# Side-chain changes in a minibinder for RDF protein

The target is RDF protein.

Target sequence: MSKVIVNKVAIARFLRERGIPTRESIFASVILGNAGIDLPEIADAFDVAAENPPRFQAVYDALEAAHVQSQSPTVLADELALNR

Starting binder sequence: SSEELEELAEQLLGELMELIQKEGKKAKKAIEEGDPDATKKFQKELKKFRKLWDKLIKIQEKIKKAKKSGGSEEELKELKEALKEMKKLIEAQ

The predicted pose of the binder on its target:
């Protein structure tokens, strides 16, 4: 299993444990993993959240995209096709 | 042996993630080629992968619980058989 896939699986499990539904957890993990964002930074975003929004904007954008833009199969297919 | 089961479950989650991304590549190509059913086929496959993902997570949770409580050899054997069935389903994709 590649390092990239290991990171995405870890992100997806973390998000699901925090109450994010499976679909959004998987999709956000791909978006975040493709952006090169590792689990420690994501965990910090959950701990420091609203106090420092610009620092963690990429995490918030990925979660928002998973909730809103994943309703577009073409946008989702484009993101999943990136294998970083 | 419980550590081996945890590793197998993690490996299968990795294989599912790879299949999800591969399915995204297929869907992107089909959309670009103008297949009018591409998006419906893609959504159907994602629904299947999501169900397999949830099932693997539940099995992994049971393995962790069995590890903590000193689960019986019979319980661990049942979880091993469940993972073998999951492996077959994932490989059939």
């Amino acid at each position: 299993m590649s390092k990239v896939i290991v990171n995405k699986v870890a992100i997806a499990r973390f998000l699901r444990e925090r109450g994010i539904p499976t679909r959004e957890s998987i999709f956000a993990s791909v978006i975040l993993g493709n952006a090169g964002i590792d689990l420690p930074e994501i965990a910090d975003a959950f701990d420091v959240a609203a106090e420092n929004p610009p620092r963690f904007q990429a995490v918030y954008d990925a979660l928002e995209a998973a909730h809103v833009q994943s309703q577009s199969p073409t946008v989702l297919a484009d993101e999943l096709a990136l294998n970083r | 042996s419980s550590e081996e089961l945890e590793e197998l479950a993690e490996q299968l989650l990795g294989e599912l993630m790879e299949l999800i991304q591969k399915e995204g590549k297929k869907a992107k190509k089909a959309i670009e080629e103008g297949d009018p059913d591409a998006t419906k086929k893609f959504q159907k496959e994602l629904k299947k992968f999501r169900k397999l993902w949830d099932k693997l997570i539940k099995i992994q949770e049971k393995i962790k619980k069995a590890k903590k409580s000193g689960g019986s050899e019979e319980e661990l054997k049942e979880l091993k058989e469940a993972l073998k069935e999951m492996k077959k389903l994932i490989e059939a994709q």

All structures here are computer models, and every effect on binding is predicted from them rather than measured.

## Trial 1

The binder changes are glycine 24 to alanine and lysine 28 to phenylalanine, both in helix 1. Gly24 grazes target Ala77, Leu80 and Ala81, while Lys28 rests against Asp78 and Ala81.

Versus the starting design, the variant is predicted to bind far worse. It docks differently, with Ala24 on target Leu32 and Phe28 among target Phe14, Leu15, Leu32 and Ile42. The added bulk may fit the original site poorly.

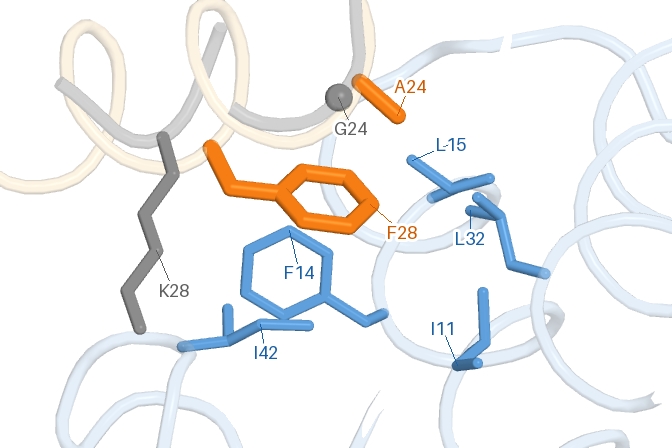
Lysine 28 to phenylalanine and glycine 24 to alanine near target Phe14, Leu15 and Leu32, with the old binder overlaid on the new pose (old side chains gray, new orange, target blue). Throughout, dashed lines are the polar contacts of just the one model drawn; the description keeps to bonds found in a majority of the models.

## Trial 2

Again from the starting design, lysine 28 goes to glutamate and threonine 39 to asparagine. Lys28 touches target Asp78 and Ala81; Thr39, in helix 2, touches Pro73.

Predicted affinity is lower. Glu28 hardly reaches target Asp78, Asn39 meets Thr74 and Leu76, and binder Ile20 and Gln21 lose contacts with target Leu80. Repulsion between Glu28 and Asp78 may contribute.

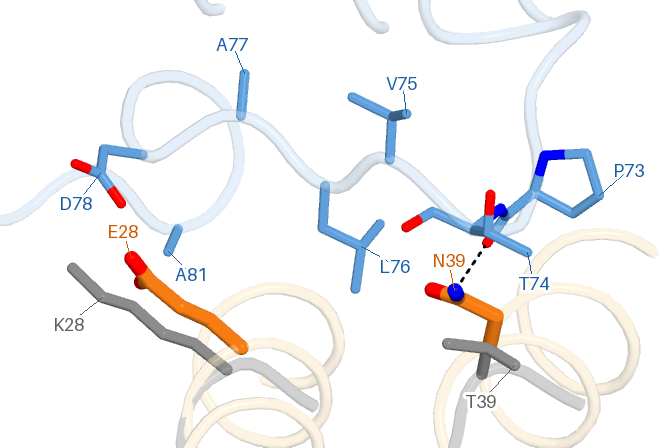
Threonine 39 to asparagine and lysine 28 to glutamate near target Pro73, Thr74 and Asp78.

## Trial 3

Leucine 13 changes to phenylalanine and leucine 46 to valine. Leu13, in helix 1, lies against target Val9; Leu46, in helix 2, brushes Phe27, Leu76 and Leu80.

With these changes, the binder is expected to bind far worse. No reliable pose emerges, so contacts cannot explain the loss.

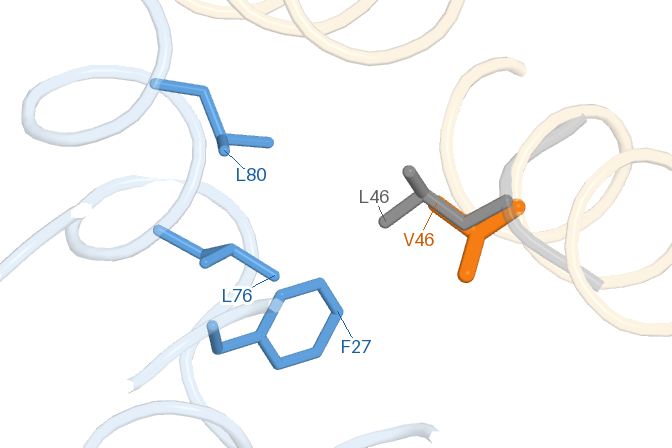
Leucine 46 to valine, overlaid on the earlier pose, near target Phe27, Leu76 and Leu80.

## Trial 4

Isoleucine 20 changes to leucine and isoleucine 57 to alanine. Ile20, in helix 1, contacts target Ile26 and Leu80; Ile57, in helix 2, contacts Arg16.

The prediction is a severely impaired binder whose placement is uncertain. Altered branching at 20 or lost bulk at 57 could loosen the packing.

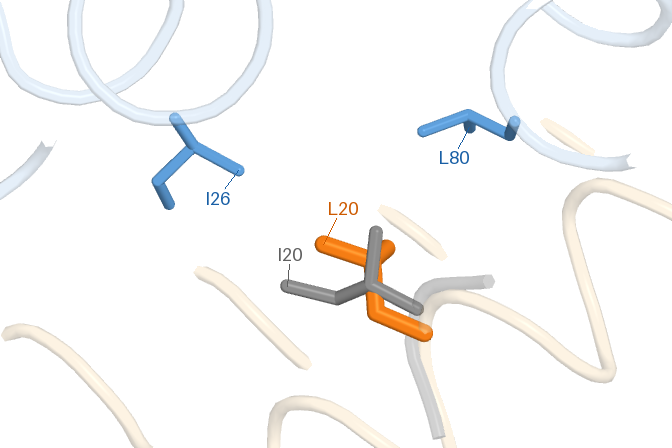
Isoleucine 20 to leucine, overlaid on the earlier pose, near target Ile26 and Leu80.

## Trial 5

Lysine 25 changes to valine and glutamate 61 to alanine. Lys25, in helix 1, touches target Ala81; Glu61, in helix 2, forms a salt bridge with Arg16.

Modelled binding deteriorates sharply. In a different pose, Val25 meets target Ile37 and Ala61 has no steady partner. Removing the salt bridge may help dislodge the binder.

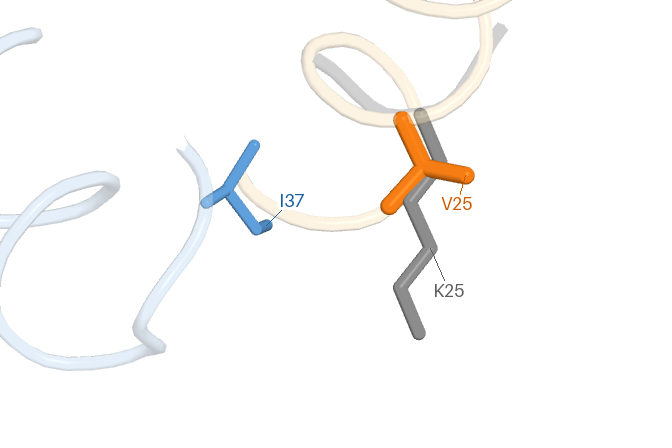
Lysine 25 to valine near target Ile37, with the old binder overlaid on the new pose.

## Trial 6

Isoleucine 20 changes to arginine and phenylalanine 42 to isoleucine. Ile20 sits against target Ile26 and Leu80; Phe42, in helix 2, spans Pro73, Leu76, Ala77 and Leu80.

Introducing the pair greatly lowers predicted affinity and leaves no dependable pose. This nonpolar patch may tolerate neither a new charge nor the loss of a broad ring.

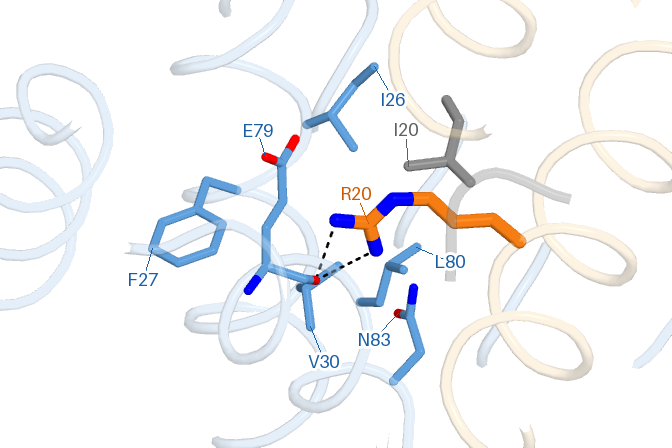
Isoleucine 20 to arginine near target Ile26, Val30 and Leu80.

## Trial 7

In helix 1, lysine 28 changes to alanine and isoleucine 31 to glutamate. Lys28 contacts target Asp78 and Ala81, and Ile31 contacts Thr74.

Versus the best design so far, still the starting one, the variant is predicted to bind far worse. Ala28 touches target Ala77 and Glu31 hydrogen-bonds to Thr74, but binder Ile20, Gln21 and Phe42 each lose contact with part of this region. A more negative surface near target Asp78 may be unfavorable.

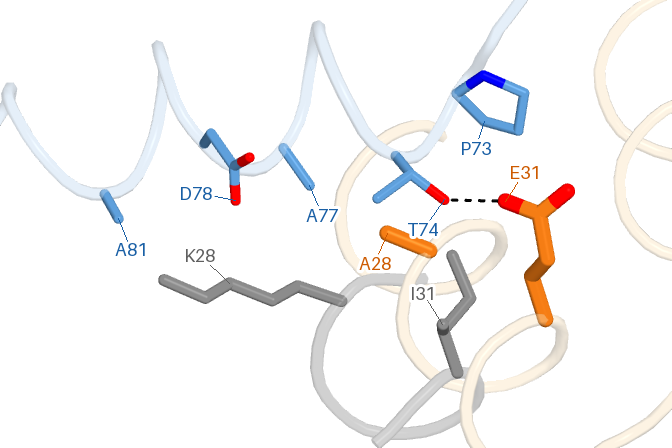
Lysine 28 to alanine and isoleucine 31 to glutamate near target Thr74, Ala77 and Asp78.

## Trial 8

Glycine 14 changes to aspartate and aspartate 54 to lysine. Gly14, in helix 1, skims target Met1, Ile5 and Val9. Asp54, in helix 2, makes a salt bridge with target Arg16 and a hydrogen bond to Thr22.

Computed affinity is much lower, and the docking is unresolved. Lys54 would probably repel Arg16, while Asp14 would bring charge to a nonpolar surface.

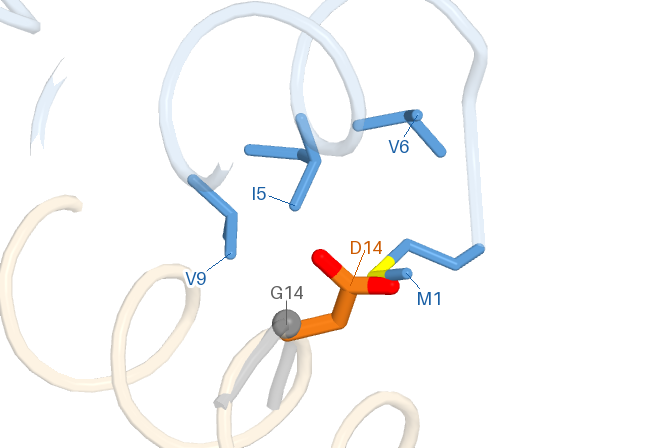
Glycine 14 to aspartate, overlaid on the earlier pose, near target Met1, Ile5 and Val9.

## Trial 9

Isoleucine 31 changes to threonine and arginine 50 to asparagine. Ile31 touches target Thr74. Arg50, in helix 2, lies against target Thr22 and Arg23, bringing two positive charges together.

With these changes, the binder is expected to bind better, and both are carried forward. Asn50 keeps both neighbors, Thr31 makes no lasting contact, and binder Met17 reaches target Ile26. Relief of charge repulsion is a plausible reason, though neither change is tested alone. The Leu80 contacts lost in trial 2 disappear here too, so their loss need not be decisive.

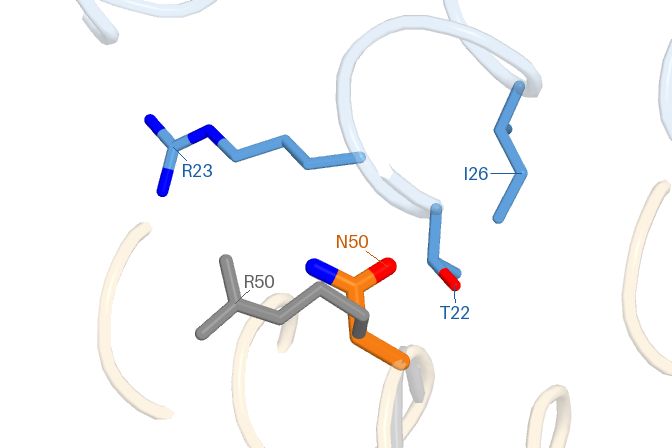
Arginine 50 to asparagine near target Thr22, Arg23 and Ile26.

## Trial 10

In helix 1, glutamine 21 changes to leucine and lysine 25 to proline. Gln21 hydrogen-bonds to target Lys8 and touches Val30; Lys25 touches Ala81.

The prediction is an improved binder, which becomes the best design so far. Leu21 bridges target Val30 and Leu80, and Pro25 stays on Ala81. Binder Lys28 leaves Ala81 and forms a salt bridge with target Asp78, while Met17 leaves Ile26. The new packing and charge pairing may outweigh the lost hydrogen bond and proline's usual cost in a helix.

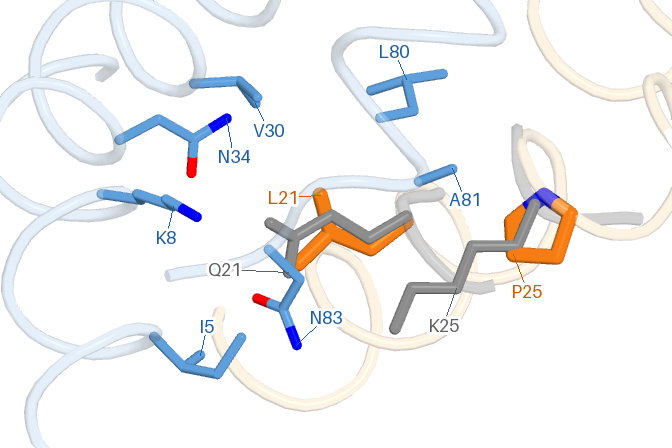
Glutamine 21 to leucine and lysine 25 to proline near target Lys8, Val30, Leu80 and Ala81.

## Trial 11

Leucine 21 changes to arginine and leucine 46 to tyrosine. Leu21 contacts target Val30 and Leu80; Leu46 now rests on Leu76 and Leu80.

Modelled binding deteriorates sharply, without a trustworthy pose. Arginine might repel target Lys8, and tyrosine might crowd the target's leucines.

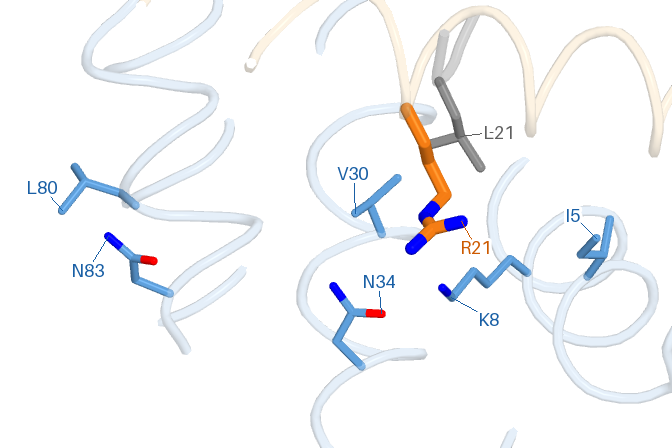
Leucine 21 to arginine near target Lys8, Val30 and Leu80.

## Trial 12

Glycine 14 changes to alanine and lysine 58 to valine. Gly14 lightly touches target Met1, Ile5 and Val9; Lys58, in helix 2, just reaches Arg16.

Introducing the pair greatly lowers predicted affinity. Ala14 meets target Met1 and Val58 has no steady partner, while binder Leu21, Phe42 and Trp53 lose target Leu80, Pro73 and Ile26, respectively. Even a methyl group at 14 may wedge the surfaces apart.

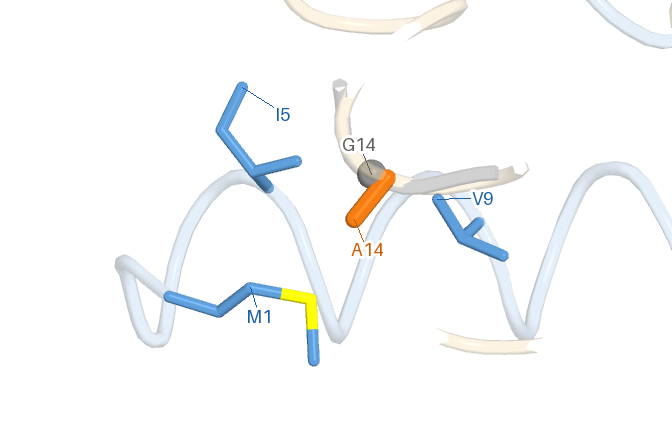
Glycine 14 to alanine near target Met1, Ile5 and Val9.

## Trial 13

In helix 1, methionine 17 changes to tyrosine and glycine 24 to valine. Met17 lies across target Ile5, Lys8 and Val9; Gly24 grazes Ala77, Leu80 and Ala81.

Versus the best design so far, the variant is predicted to bind far worse. Tyr17 keeps methionine's partners and hydrogen-bonds to target Ser29, and Val24 meets Leu80. However, binder Leu21, Pro25 and Phe42 lose target Val30, Ala81 and Leu80, respectively, suggesting that the added bulk displaces existing packing.

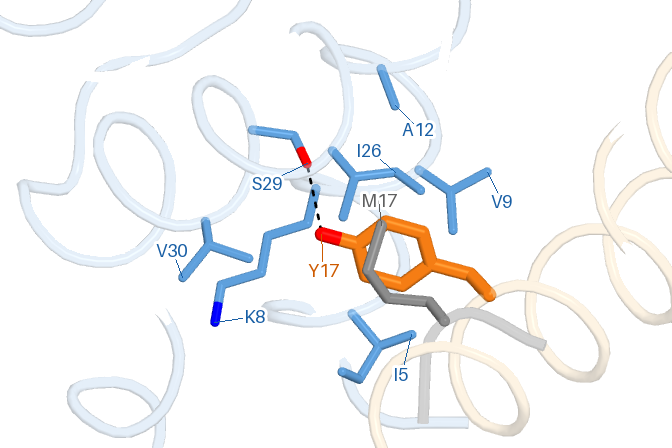
Methionine 17 to tyrosine near target Ile5, Lys8, Val9 and Ser29.

## Trial 14

In helix 2, glutamine 43 changes to tryptophan and aspartate 54 to phenylalanine. Gln43 hydrogen-bonds to target Arg23 and touches Pro73; Asp54 pairs with Arg16 and Thr22.

Computed affinity is much lower, and the binder cannot be placed reliably. The aromatic rings probably cannot replace the polar bonds to the target's arginines.

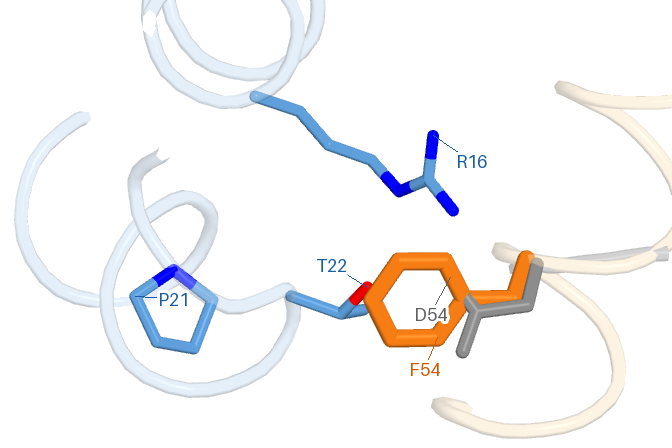
Aspartate 54 to phenylalanine, overlaid on the earlier pose, near target Arg16 and Thr22.

## Trial 15

Leucine 21 changes to valine and isoleucine 57 to leucine. Leu21 contacts target Val30 and Leu80, and Ile57 contacts Arg13 and Arg16.

With these changes, the binder is expected to bind far worse, and its pose is uncertain. Both positions remain nonpolar, so reach or branching may matter, but no contacts are available to confirm this.

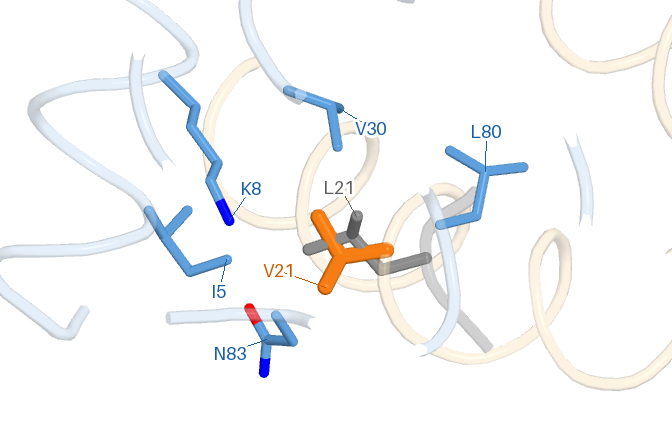
Leucine 21 to valine, overlaid on the earlier pose, near target Val30 and Leu80.

## Trial 16

Methionine 17 changes to phenylalanine and tryptophan 53 to phenylalanine. Met17 touches target Ile5, Lys8 and Val9; Trp53, in helix 2, covers Val9, Ala12, Thr22 and Ile26.

The prediction is a severely impaired binder. Phe17 trades target Ile5 for Ala12, Ile26 and Val30, and Phe53 loses Val9. Binder Glu61 also approaches target Glu17. Rearranged packing and this like-charge encounter may both contribute.

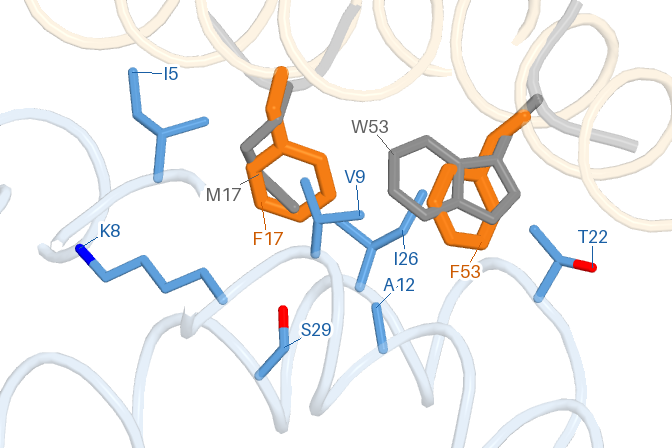
Methionine 17 and tryptophan 53, each to phenylalanine, near target Val9, Ala12 and Ile26.

## Trial 17

Phenylalanine 42 changes to glutamate and aspartate 54 to histidine. Phe42 covers target Pro73, Leu76, Ala77 and Leu80; Asp54 bonds with Arg16 and Thr22.

Modelled binding deteriorates sharply, and no convincing complex forms. Likely costs are a charge on the nonpolar patch and the loss of Arg16's acidic partner at 54.

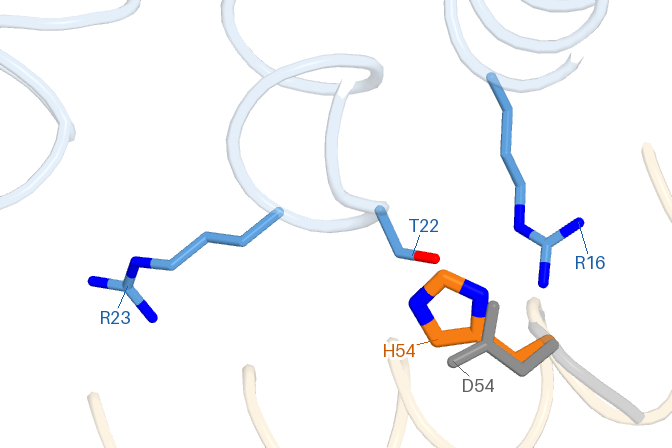
Aspartate 54 to histidine, overlaid on the earlier pose, near target Arg16, Thr22 and Arg23.

## Trial 18

Leucine 21 changes to asparagine and leucine 46 to phenylalanine. Both leucines touch target Leu80, with Leu21 also on Val30 and Leu46 on Leu76.

Introducing the pair lowers predicted affinity. Asn21 touches target Ile5 and Leu80 and hydrogen-bonds to Lys8, but misses Val30. Phe46 meets target Ile26 and Leu76, and binder Phe42 loses Leu80. The hydrogen bond apparently does not repay the disturbed packing.

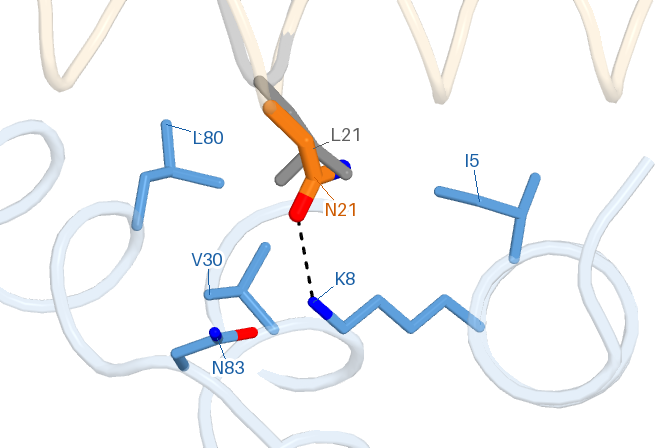
Leucine 21 to asparagine near target Ile5, Lys8, Val30 and Leu80.

## Trial 19

Glutamate 18 changes to aspartate and phenylalanine 42 to tyrosine. Glu18, in helix 1, leans on target Ile5; Phe42 covers Pro73, Leu76, Ala77 and Leu80.

Versus the best design so far, the variant is predicted to bind far worse, with no reliable pose. Tyrosine's hydroxyl may suit the nonpolar patch poorly, or the shorter aspartate may miss Ile5.

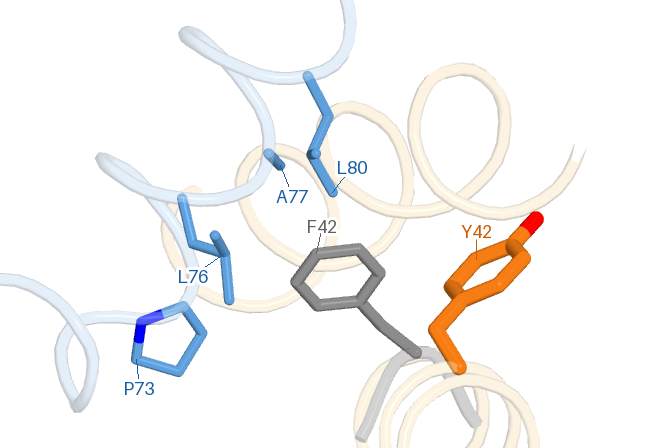
Phenylalanine 42 to tyrosine, overlaid on the earlier pose, near target Pro73, Leu76, Ala77 and Leu80.

## What the target wants from a binder

The best design overall comes from trial 10 and is predicted to bind far better than the start. It carries glutamine 21 to leucine, lysine 25 to proline, isoleucine 31 to threonine and arginine 50 to asparagine.

Final binder sequence: SSEELEELAEQLLGELMELILKEGPKAKKATEEGDPDATKKFQKELKKFNKLWDKLIKIQEKIKKAKKSGGSEEELKELKEALKEMKKLIEAQ

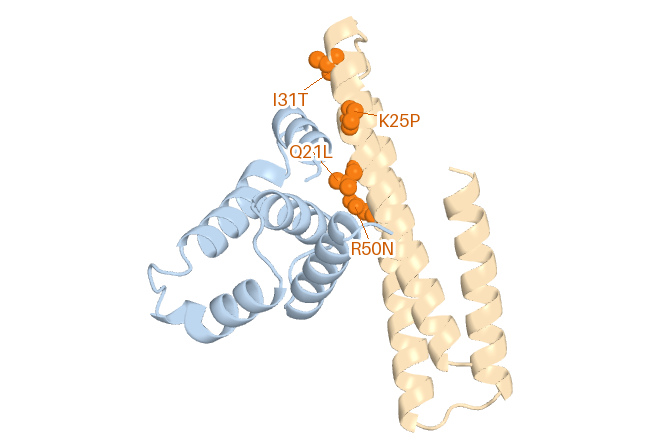
The final complex, with the target pale blue, the binder pale orange and the changed side chains as orange spheres.

Because every trial pairs two changes, preferences at single positions are inferences. The predictions favor a closely fitted nonpolar center. Binder Leu13, Met17 and Trp53 cover the surface around target Val9, while binder Ile20, Leu21, Phe42 and Leu46 surround target Leu80. Glycines at binder positions 14 and 24 appear to allow a close approach.

Around this center, the predictions favor complementary polar groups: binder Glu10 with target Arg13, Asp54 with Arg16 and Thr22, and Lys28 with Asp78. Neutral Gln43 and Asn50 suit the area around target Arg23.

They disfavor like charges facing each other, charges on the nonpolar center and extra bulk at the glycines. Even conservative changes in the center, or ones that add a hydrogen bond, can accompany large losses in predicted binding.